Biochemist: The target is a DUF6036 domain-containing protein: MFYEEIIRKLNNAGVRYAIVGGVAVNLHGHIRMTADLDIVLELEDNNLAKAITTLRESGFSCKIPVDPMGLADSNTRNDWIKNKNMKALNFYRDTEEVDLVVDSPVKYEEAEKTIFAVKDISYPVVSKEDLIKMKEVTNRDHDKDDIRKLKILIDIELDNK

The starting minibinder is: SREALFQRFKRVNKEWFEDKGYGGLLDDAGFRKMFEEWLEYRAAAGEPVNEDAPDEQLSLAPQ

Predicted structure:
Amino acid sequence: MFYEEIIRKLNNAGVRYAIVGGVAVNLHGHIRMTADLDIVLELEDNNLAKAITTLRESGFSCKIPVDPMGLADSNTRNDWIKNKNMKALNFYRDTEEVDLVVDSPVKYEEAEKTIFAVKDISYPVVSKEDLIKMKEVTNRDHDKDDIRKLKILIDIELDNK
Amino acid sequence: SREALFQRFKRVNKEWFEDKGYGGLLDDAGFRKMFEEWLEYRAAAGEPVNEDAPDEQLSLAPQ
């Protein structure tokens, strides 16, 4: 899985983030094809600079013609999110993609996180309940299926207590 | 033509641009720059996109 390398590097750099999207759904136990890693982050200059530096040093490039370090400047970040309606900044390396989700219905600081330890890697993942909240806002066909499966997984968890 | 390929590129990726929220960030020149840089990247990676490429080769979304 390509994201093991990136998660290890983000953790080693001390980036404050959590996994959302398809990889988060997979880690909660609903296996489906997913092509990219989506993360929410604390929107703070130093934290975003660490994340972007980590991606650049790993060979990732930004798909749009902006300097991604603009997210690490509060004036530029606020302009992009609030005035220009940016929702995510996409990075790519070959067929591998990472989205920095910057306009999430649930903020990083408010999101409940679960840590999955797989081998020697810690995966900070947004809770099933908060993933449902995020997906209810976007509500695409993929999101509807994910919501249904996450609710089933929550019910299974409650039955096993 | 290159222009027709650019217009197809924008059409194929409309949902991707909406999902990322790039419509307010990029003007026409920004979309053209993105397109040209993407073509150069594909060519450098050994997967050039020529003017008669099918729509699936124009997609920015992973597949």

Structural biologist: The structures and the effect of each sequence change are computed predictions, not measurements.

Biochemist: Does the binder mutation p.Glu18Gln leave binding intact?

Structural biologist: Yes, predicted binding is essentially untouched. Glu18, in the binder's first helix, only grazes target Lys87, and glutamine makes no steady contact, so little seems at stake. The starting design remains the incumbent, the best so far, on which each mutant is built and against which it is judged.

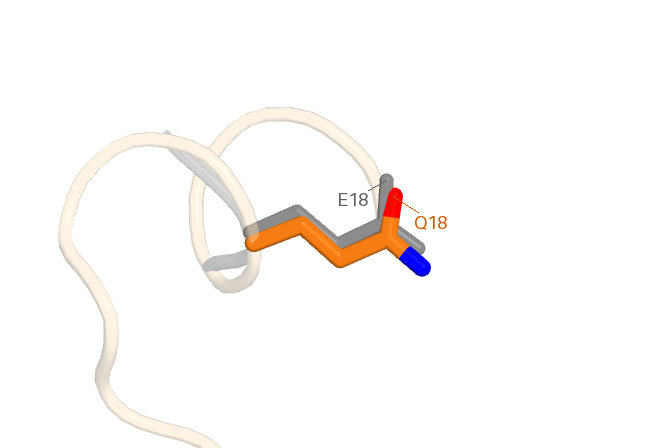
The binder's p.Glu18Gln, old side chain gray and new orange, with no target residue (otherwise blue) near enough to draw. Here and below, any dashes link polar atoms that lie close in one sampled model; only those that persist from model to model count as bonds in the text.

Biochemist: Give me a call on p.Leu25Tyr: keep, cut, or indifferent?

Structural biologist: Cut; predicted binding worsens. Leu25, in the loop after the binder's first helix, rests against target Trp80, Lys84 and Met86. With tyrosine there is no reliable bound pose, perhaps because the ring is too bulky for this largely greasy patch.

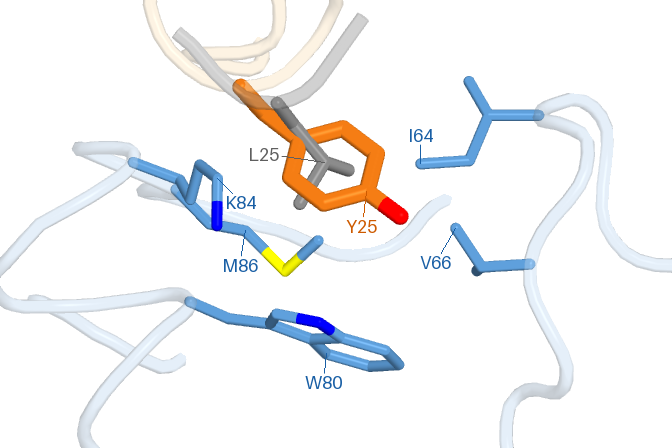
The binder's p.Leu25Tyr beside target Trp80, Lys84 and Met86.

Biochemist: Comment on whether p.Leu25Gln favours or disfavours binding.

Structural biologist: It disfavours binding in the prediction, and the binder's placement becomes uncertain. Glutamine is near leucine in size but polar, which suggests that target Trp80 and Met86 need a hydrophobic partner as well as one that fits.

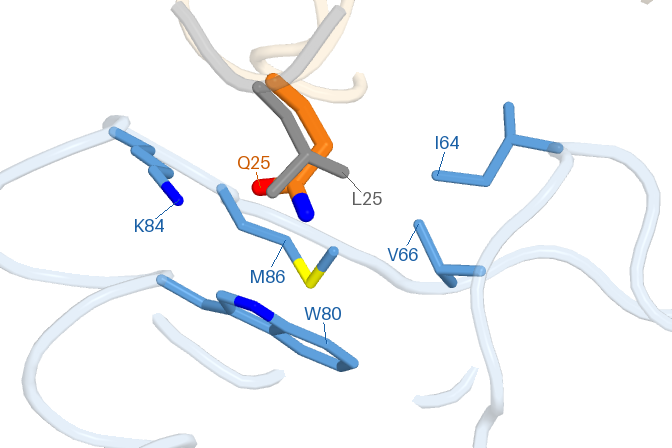
The binder's p.Leu25Gln beside target Trp80, Lys84 and Met86.

Biochemist: Does binding get worse or better with p.Leu25Phe plus p.Leu60Tyr?

Structural biologist: Worse, by the prediction. Leu60, in a loop near the binder's end, lies against target Lys63 and hydrogen-bonds to it through the backbone. With both leucines turned aromatic, no convincing complex emerges, and neither mutation can be blamed alone.

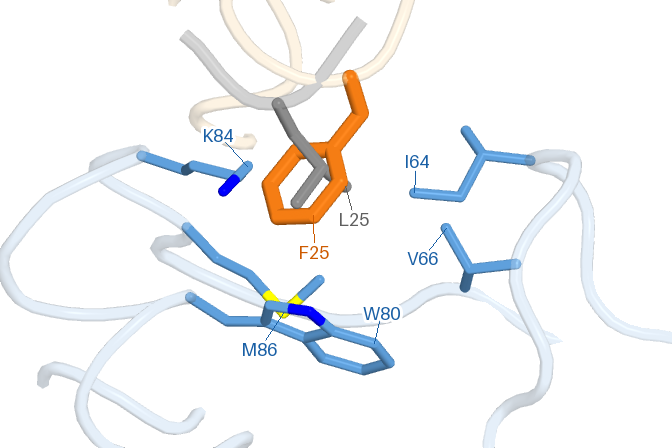
The binder's p.Leu25Phe beside target Trp80, Lys84 and Met86.

Biochemist: Tell me plainly whether p.Tyr22Leu helps or harms binding.

Structural biologist: It harms predicted binding severely. The binder's loop residue Tyr22 nestles against target Ile64, Met86 and Ala88, and hydrogen-bonds to the target backbone at Ala88 and Asn90. Leucine has neither ring nor hydroxyl, which probably explains why this mutant cannot be placed with confidence.

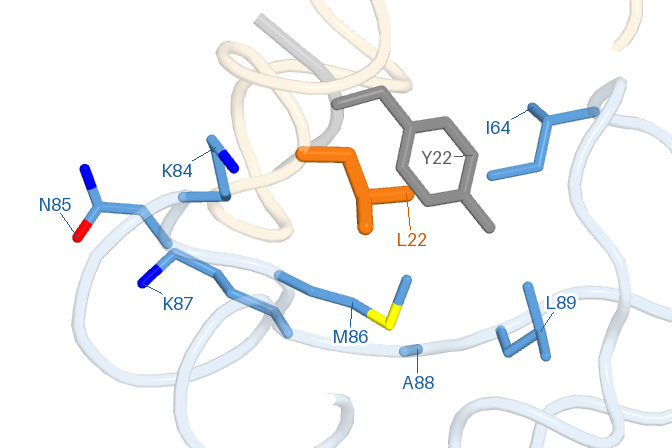
The binder's p.Tyr22Leu, laid onto the incumbent's pose, near target Ile64, Met86 and Ala88.

Biochemist: If the binder carried p.Lys20Asn, would binding get stronger?

Structural biologist: No, it is expected to weaken instead. Lys20, in the binder's first helix, makes backbone-to-backbone hydrogen bonds with target Lys87 and Ala88, and a salt bridge with target Asp99. Short, neutral asparagine cannot form that bridge, a likely reason the pose becomes doubtful.

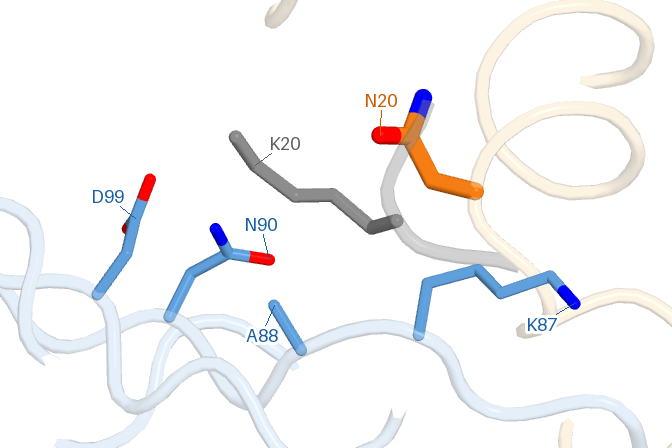
The binder's p.Lys20Asn near target Lys87, Ala88 and Asp99.

Biochemist: Does p.Ala4Glu leave binding intact?

Structural biologist: Yes, computed binding hardly moves, and the incumbent stays. Neither residue at this first-helix position holds a steady target contact. Elsewhere, binder Tyr41 loses its hydrogen bond to the backbone of target Asp94, at no evident cost.

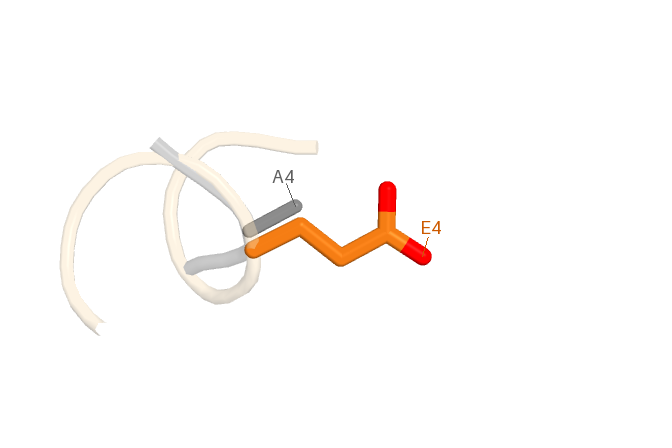
The binder's p.Ala4Glu, with no target residue near enough to draw.

Biochemist: Your call on p.Lys20Trp: keep, cut, or indifferent?

Structural biologist: Cut; predicted binding worsens sharply, and no dependable pose remains. Tryptophan removes the charge that pairs with target Asp99, and its bulk may also disturb the backbone pairing.

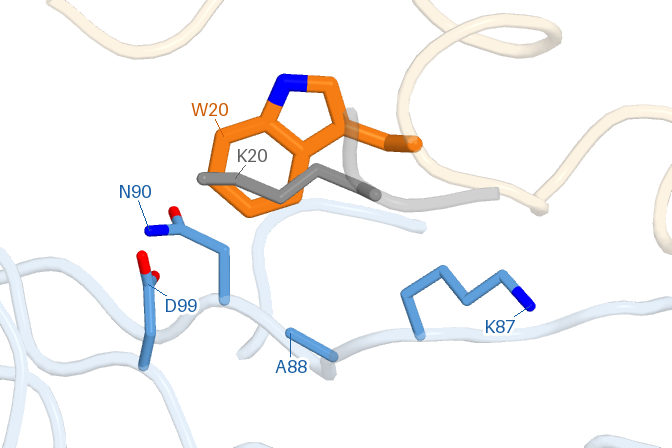
The binder's p.Lys20Trp near target Lys87, Ala88 and Asp99.

Biochemist: Does p.Met34Ile with p.Tyr41Arg favour or disfavour binding?

Structural biologist: The pair strongly favours predicted binding, and this mutant becomes the incumbent. Both sit in the binder's second helix. Ile34 keeps methionine's packing against target Ile64 and Pro65, but not Lys63. Arg41 still lies against target Tyr92 and hydrogen-bonds to it, replacing tyrosine's bond to the backbone of target Asp94. Binder Leu26 loses contact with target Ile64. Either mutation, or both, could account for the gain.

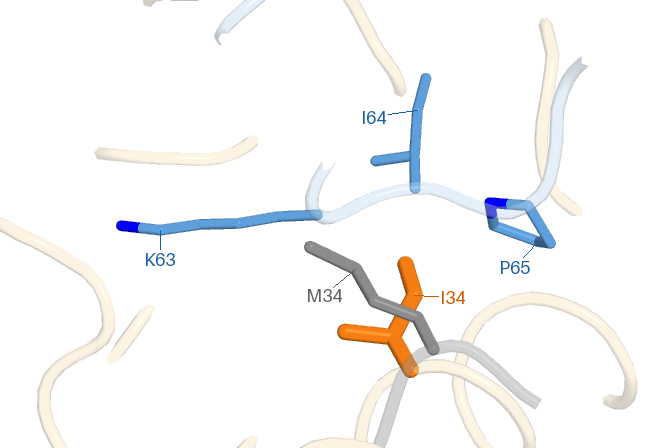
The binder's p.Met34Ile beside target Lys63, Ile64 and Pro65.

Biochemist: Can you tell me whether binding gets worse or better with p.Lys20Leu?

Structural biologist: Much worse, the prediction says, with no trustworthy pose. The incumbent's Lys20 both leans on target Asp99 and forms a salt bridge with it. Leucine offers only hydrocarbon, presumably a poor partner for a carboxylate.

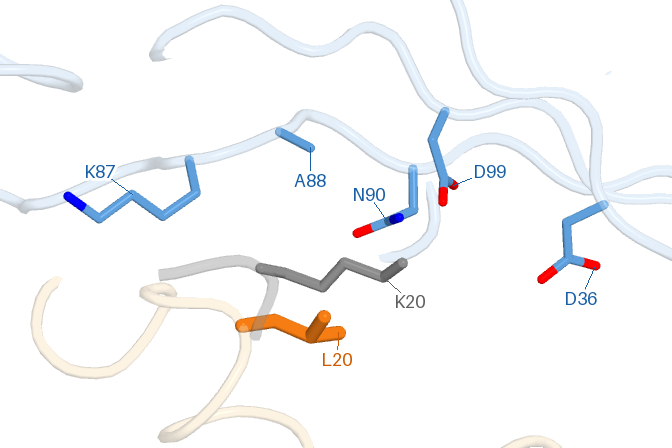
The binder's p.Lys20Leu near target Asp36, Lys87, Ala88 and Asp99.

Biochemist: Plainly, does p.Ile34Ala help or harm?

Structural biologist: It helps modelled binding and joins the incumbent. Isoleucine presses on target Ile64 and Pro65, whereas alanine merely brushes them and Lys63. Binder Leu25 gains target Val66, and binder Leu26 regains target Ile64, while binder Lys20, Tyr22 and Leu25 lose packing against target Asp99, Ala88 and Lys84, respectively. A smaller side chain may let the binder's loop settle better.

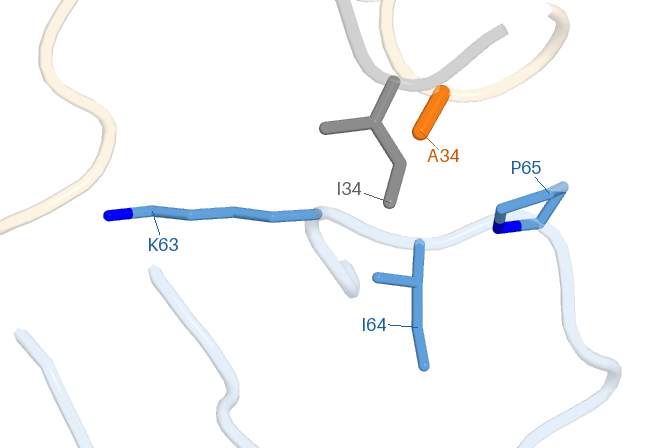
The binder's p.Ile34Ala beside target Lys63, Ile64 and Pro65.

Biochemist: If the binder carried p.Lys33His and p.Leu60Ala, would binding get stronger?

Structural biologist: No, it is predicted to weaken greatly. Binder Lys33, in the second helix, rests on target Pro65, and binder Leu60 on target Lys63. Shorter side chains may forfeit both contacts, but the mutant's pose is unreliable and the two effects cannot be separated.

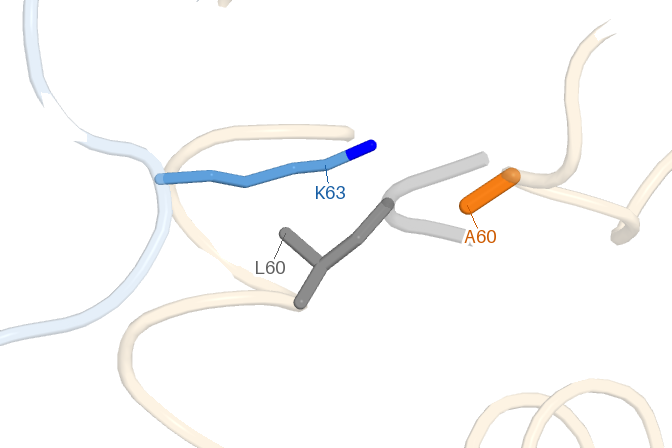
The binder's p.Leu60Ala beside target Lys63.

Biochemist: Does p.Glu37Met leave binding intact?

Structural biologist: Yes, and it improves predicted binding, so the incumbent takes it on. Glu37, in the binder's second helix, scarcely reaches target Pro65. Methionine covers both target Ile64 and Pro65, and binder Ala34 now meets that isoleucine too. A flexible hydrophobic chain probably suits this nonpolar surface better than a charge does.

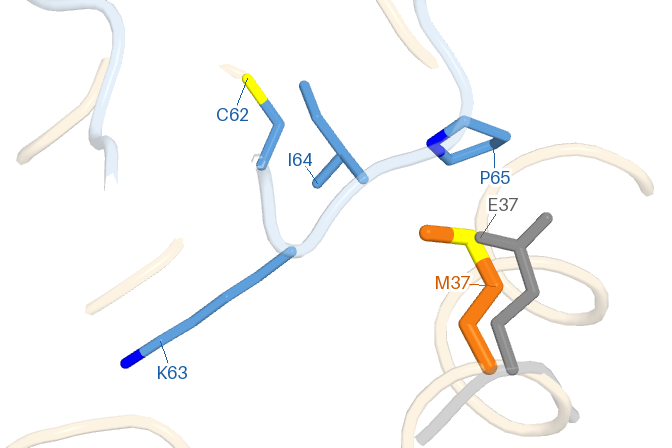
The binder's p.Glu37Met beside target Ile64 and Pro65.

Biochemist: Give me a call on p.Gly24Asp: keep, cut, or indifferent?

Structural biologist: Indifferent; computed binding is flat, and the incumbent stands. The binder's loop glycine only skims target Lys84, while aspartate lies against it and hydrogen-bonds to target Asn85. Binder Tyr22 also gains target Met86, but binder Leu25 and Ala34 lose target Val66 and Ile64, respectively. The gains and losses may cancel.

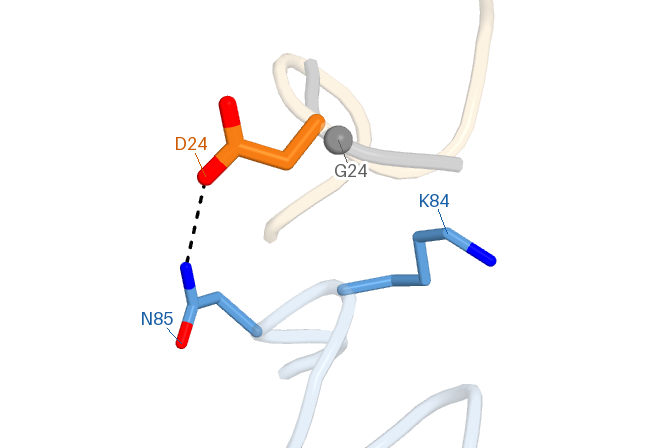
The binder's p.Gly24Asp beside target Lys84 and Asn85.

Biochemist: Comment on whether p.Leu60Phe favours or disfavours binding.

Structural biologist: It heavily disfavours predicted binding. Yet phenylalanine keeps leucine's packing and backbone hydrogen bond with target Lys63. Binder Ala34 loses target Ile64, while binder Asp19 gains a salt bridge with target Arg140 and binder Tyr22 picks up target Ala88. The contacts do not explain so large a drop.

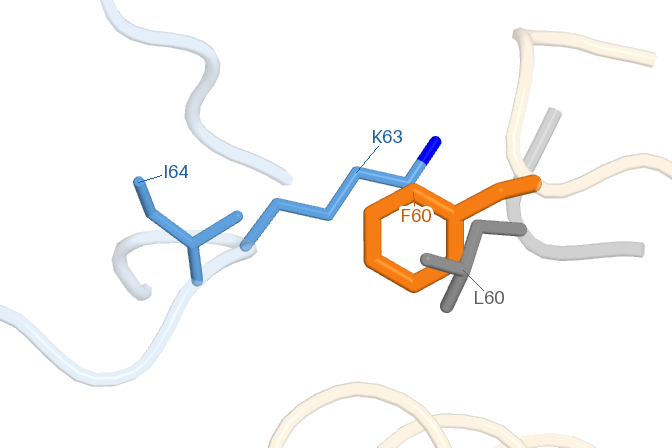
The binder's p.Leu60Phe beside target Lys63 and Ile64.

Biochemist: Does binding get worse or better with p.Glu15Asp?

Structural biologist: Most likely neither, by the prediction, so the incumbent is unchanged. Neither acid at this first-helix position steadily touches the target. The bridge from binder Asp19 to target Arg140 appears here too, without evident benefit.

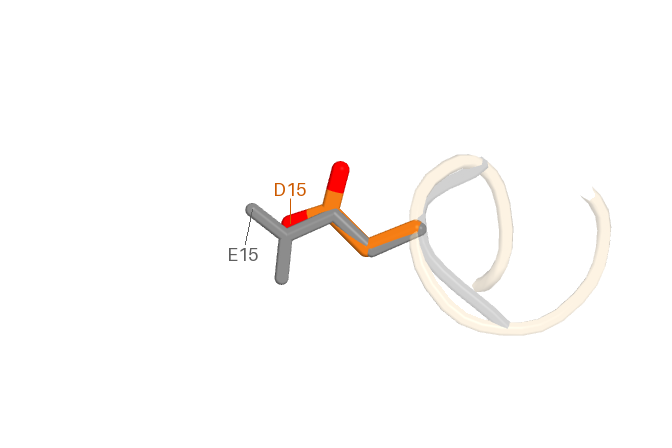
The binder's p.Glu15Asp, with no target residue near enough to draw.

Biochemist: Tell me plainly whether p.Lys20Arg helps or harms.

Structural biologist: It harms modelled binding. Arginine preserves the backbone bonds and the bridge to target Asp99, but leans on target Ala88 instead of Asn90, and binder Ala34 loses target Ile64. Charge alone seems insufficient; lysine's slimmer tip may fit better.

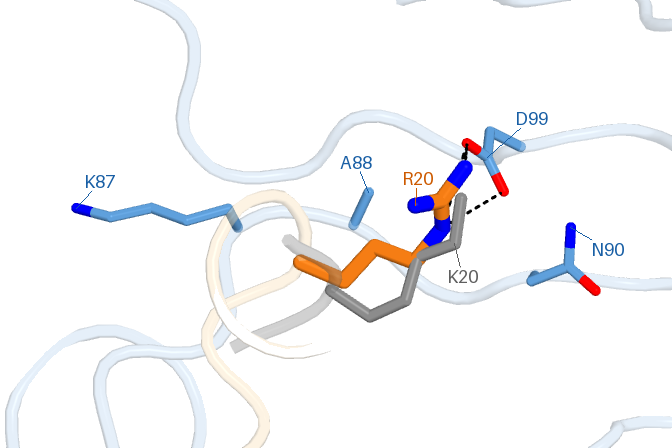
The binder's p.Lys20Arg near target Ala88, Asn90 and Asp99.

Biochemist: If the binder carried p.Gly21Lys, would binding get stronger?

Structural biologist: No, it is expected to weaken drastically. Gly21, in the binder's loop, lightly touches the target from Lys84 to Lys87, and the lysine mutant finds no convincing pose. There may be no room for a long side chain, or the turn may need glycine's backbone freedom.

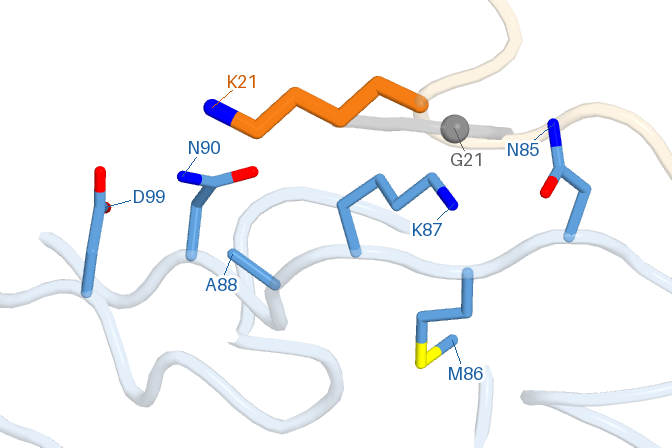
The binder's p.Gly21Lys near target Asn85, Met86 and Lys87.

Biochemist: Which design is best overall?

Structural biologist: The incumbent carrying p.Met34Ala, p.Glu37Met and p.Tyr41Arg, predicted to bind far better than the start: SREALFQRFKRVNKEWFEDKGYGGLLDDAGFRKAFEMWLERRAAAGEPVNEDAPDEQLSLAPQ

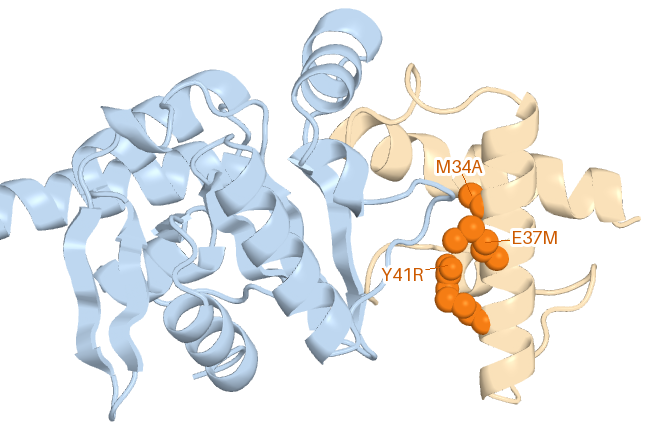
The final complex, target pale blue and binder pale orange, with side chains that differ from the start as orange spheres.

Biochemist: What does this target want from a binder?

Structural biologist: The predictions favour lysine at binder position 20, pairing with target Asp99 and the nearby backbone, then glycine at 21 and tyrosine at 22, which combines packing with hydrogen bonds. They favour leucine at binder position 25, against target Val66, Trp80 and Met86, and at 60, against target Lys63.

Around target Ile64 and Pro65, they prefer a small binder residue at 34 and hydrophobic methionine at 37, alongside binder Leu26 and Lys33. Binder Arg41 meets target Tyr92, though its benefit is never isolated. Binder Trp16 and Pro62 also line the interface but are never varied.

They argue against replacing binder Lys20, even with arginine, and against lysine at 21, leucine at 22, tyrosine or glutamine at 25, and phenylalanine at 60.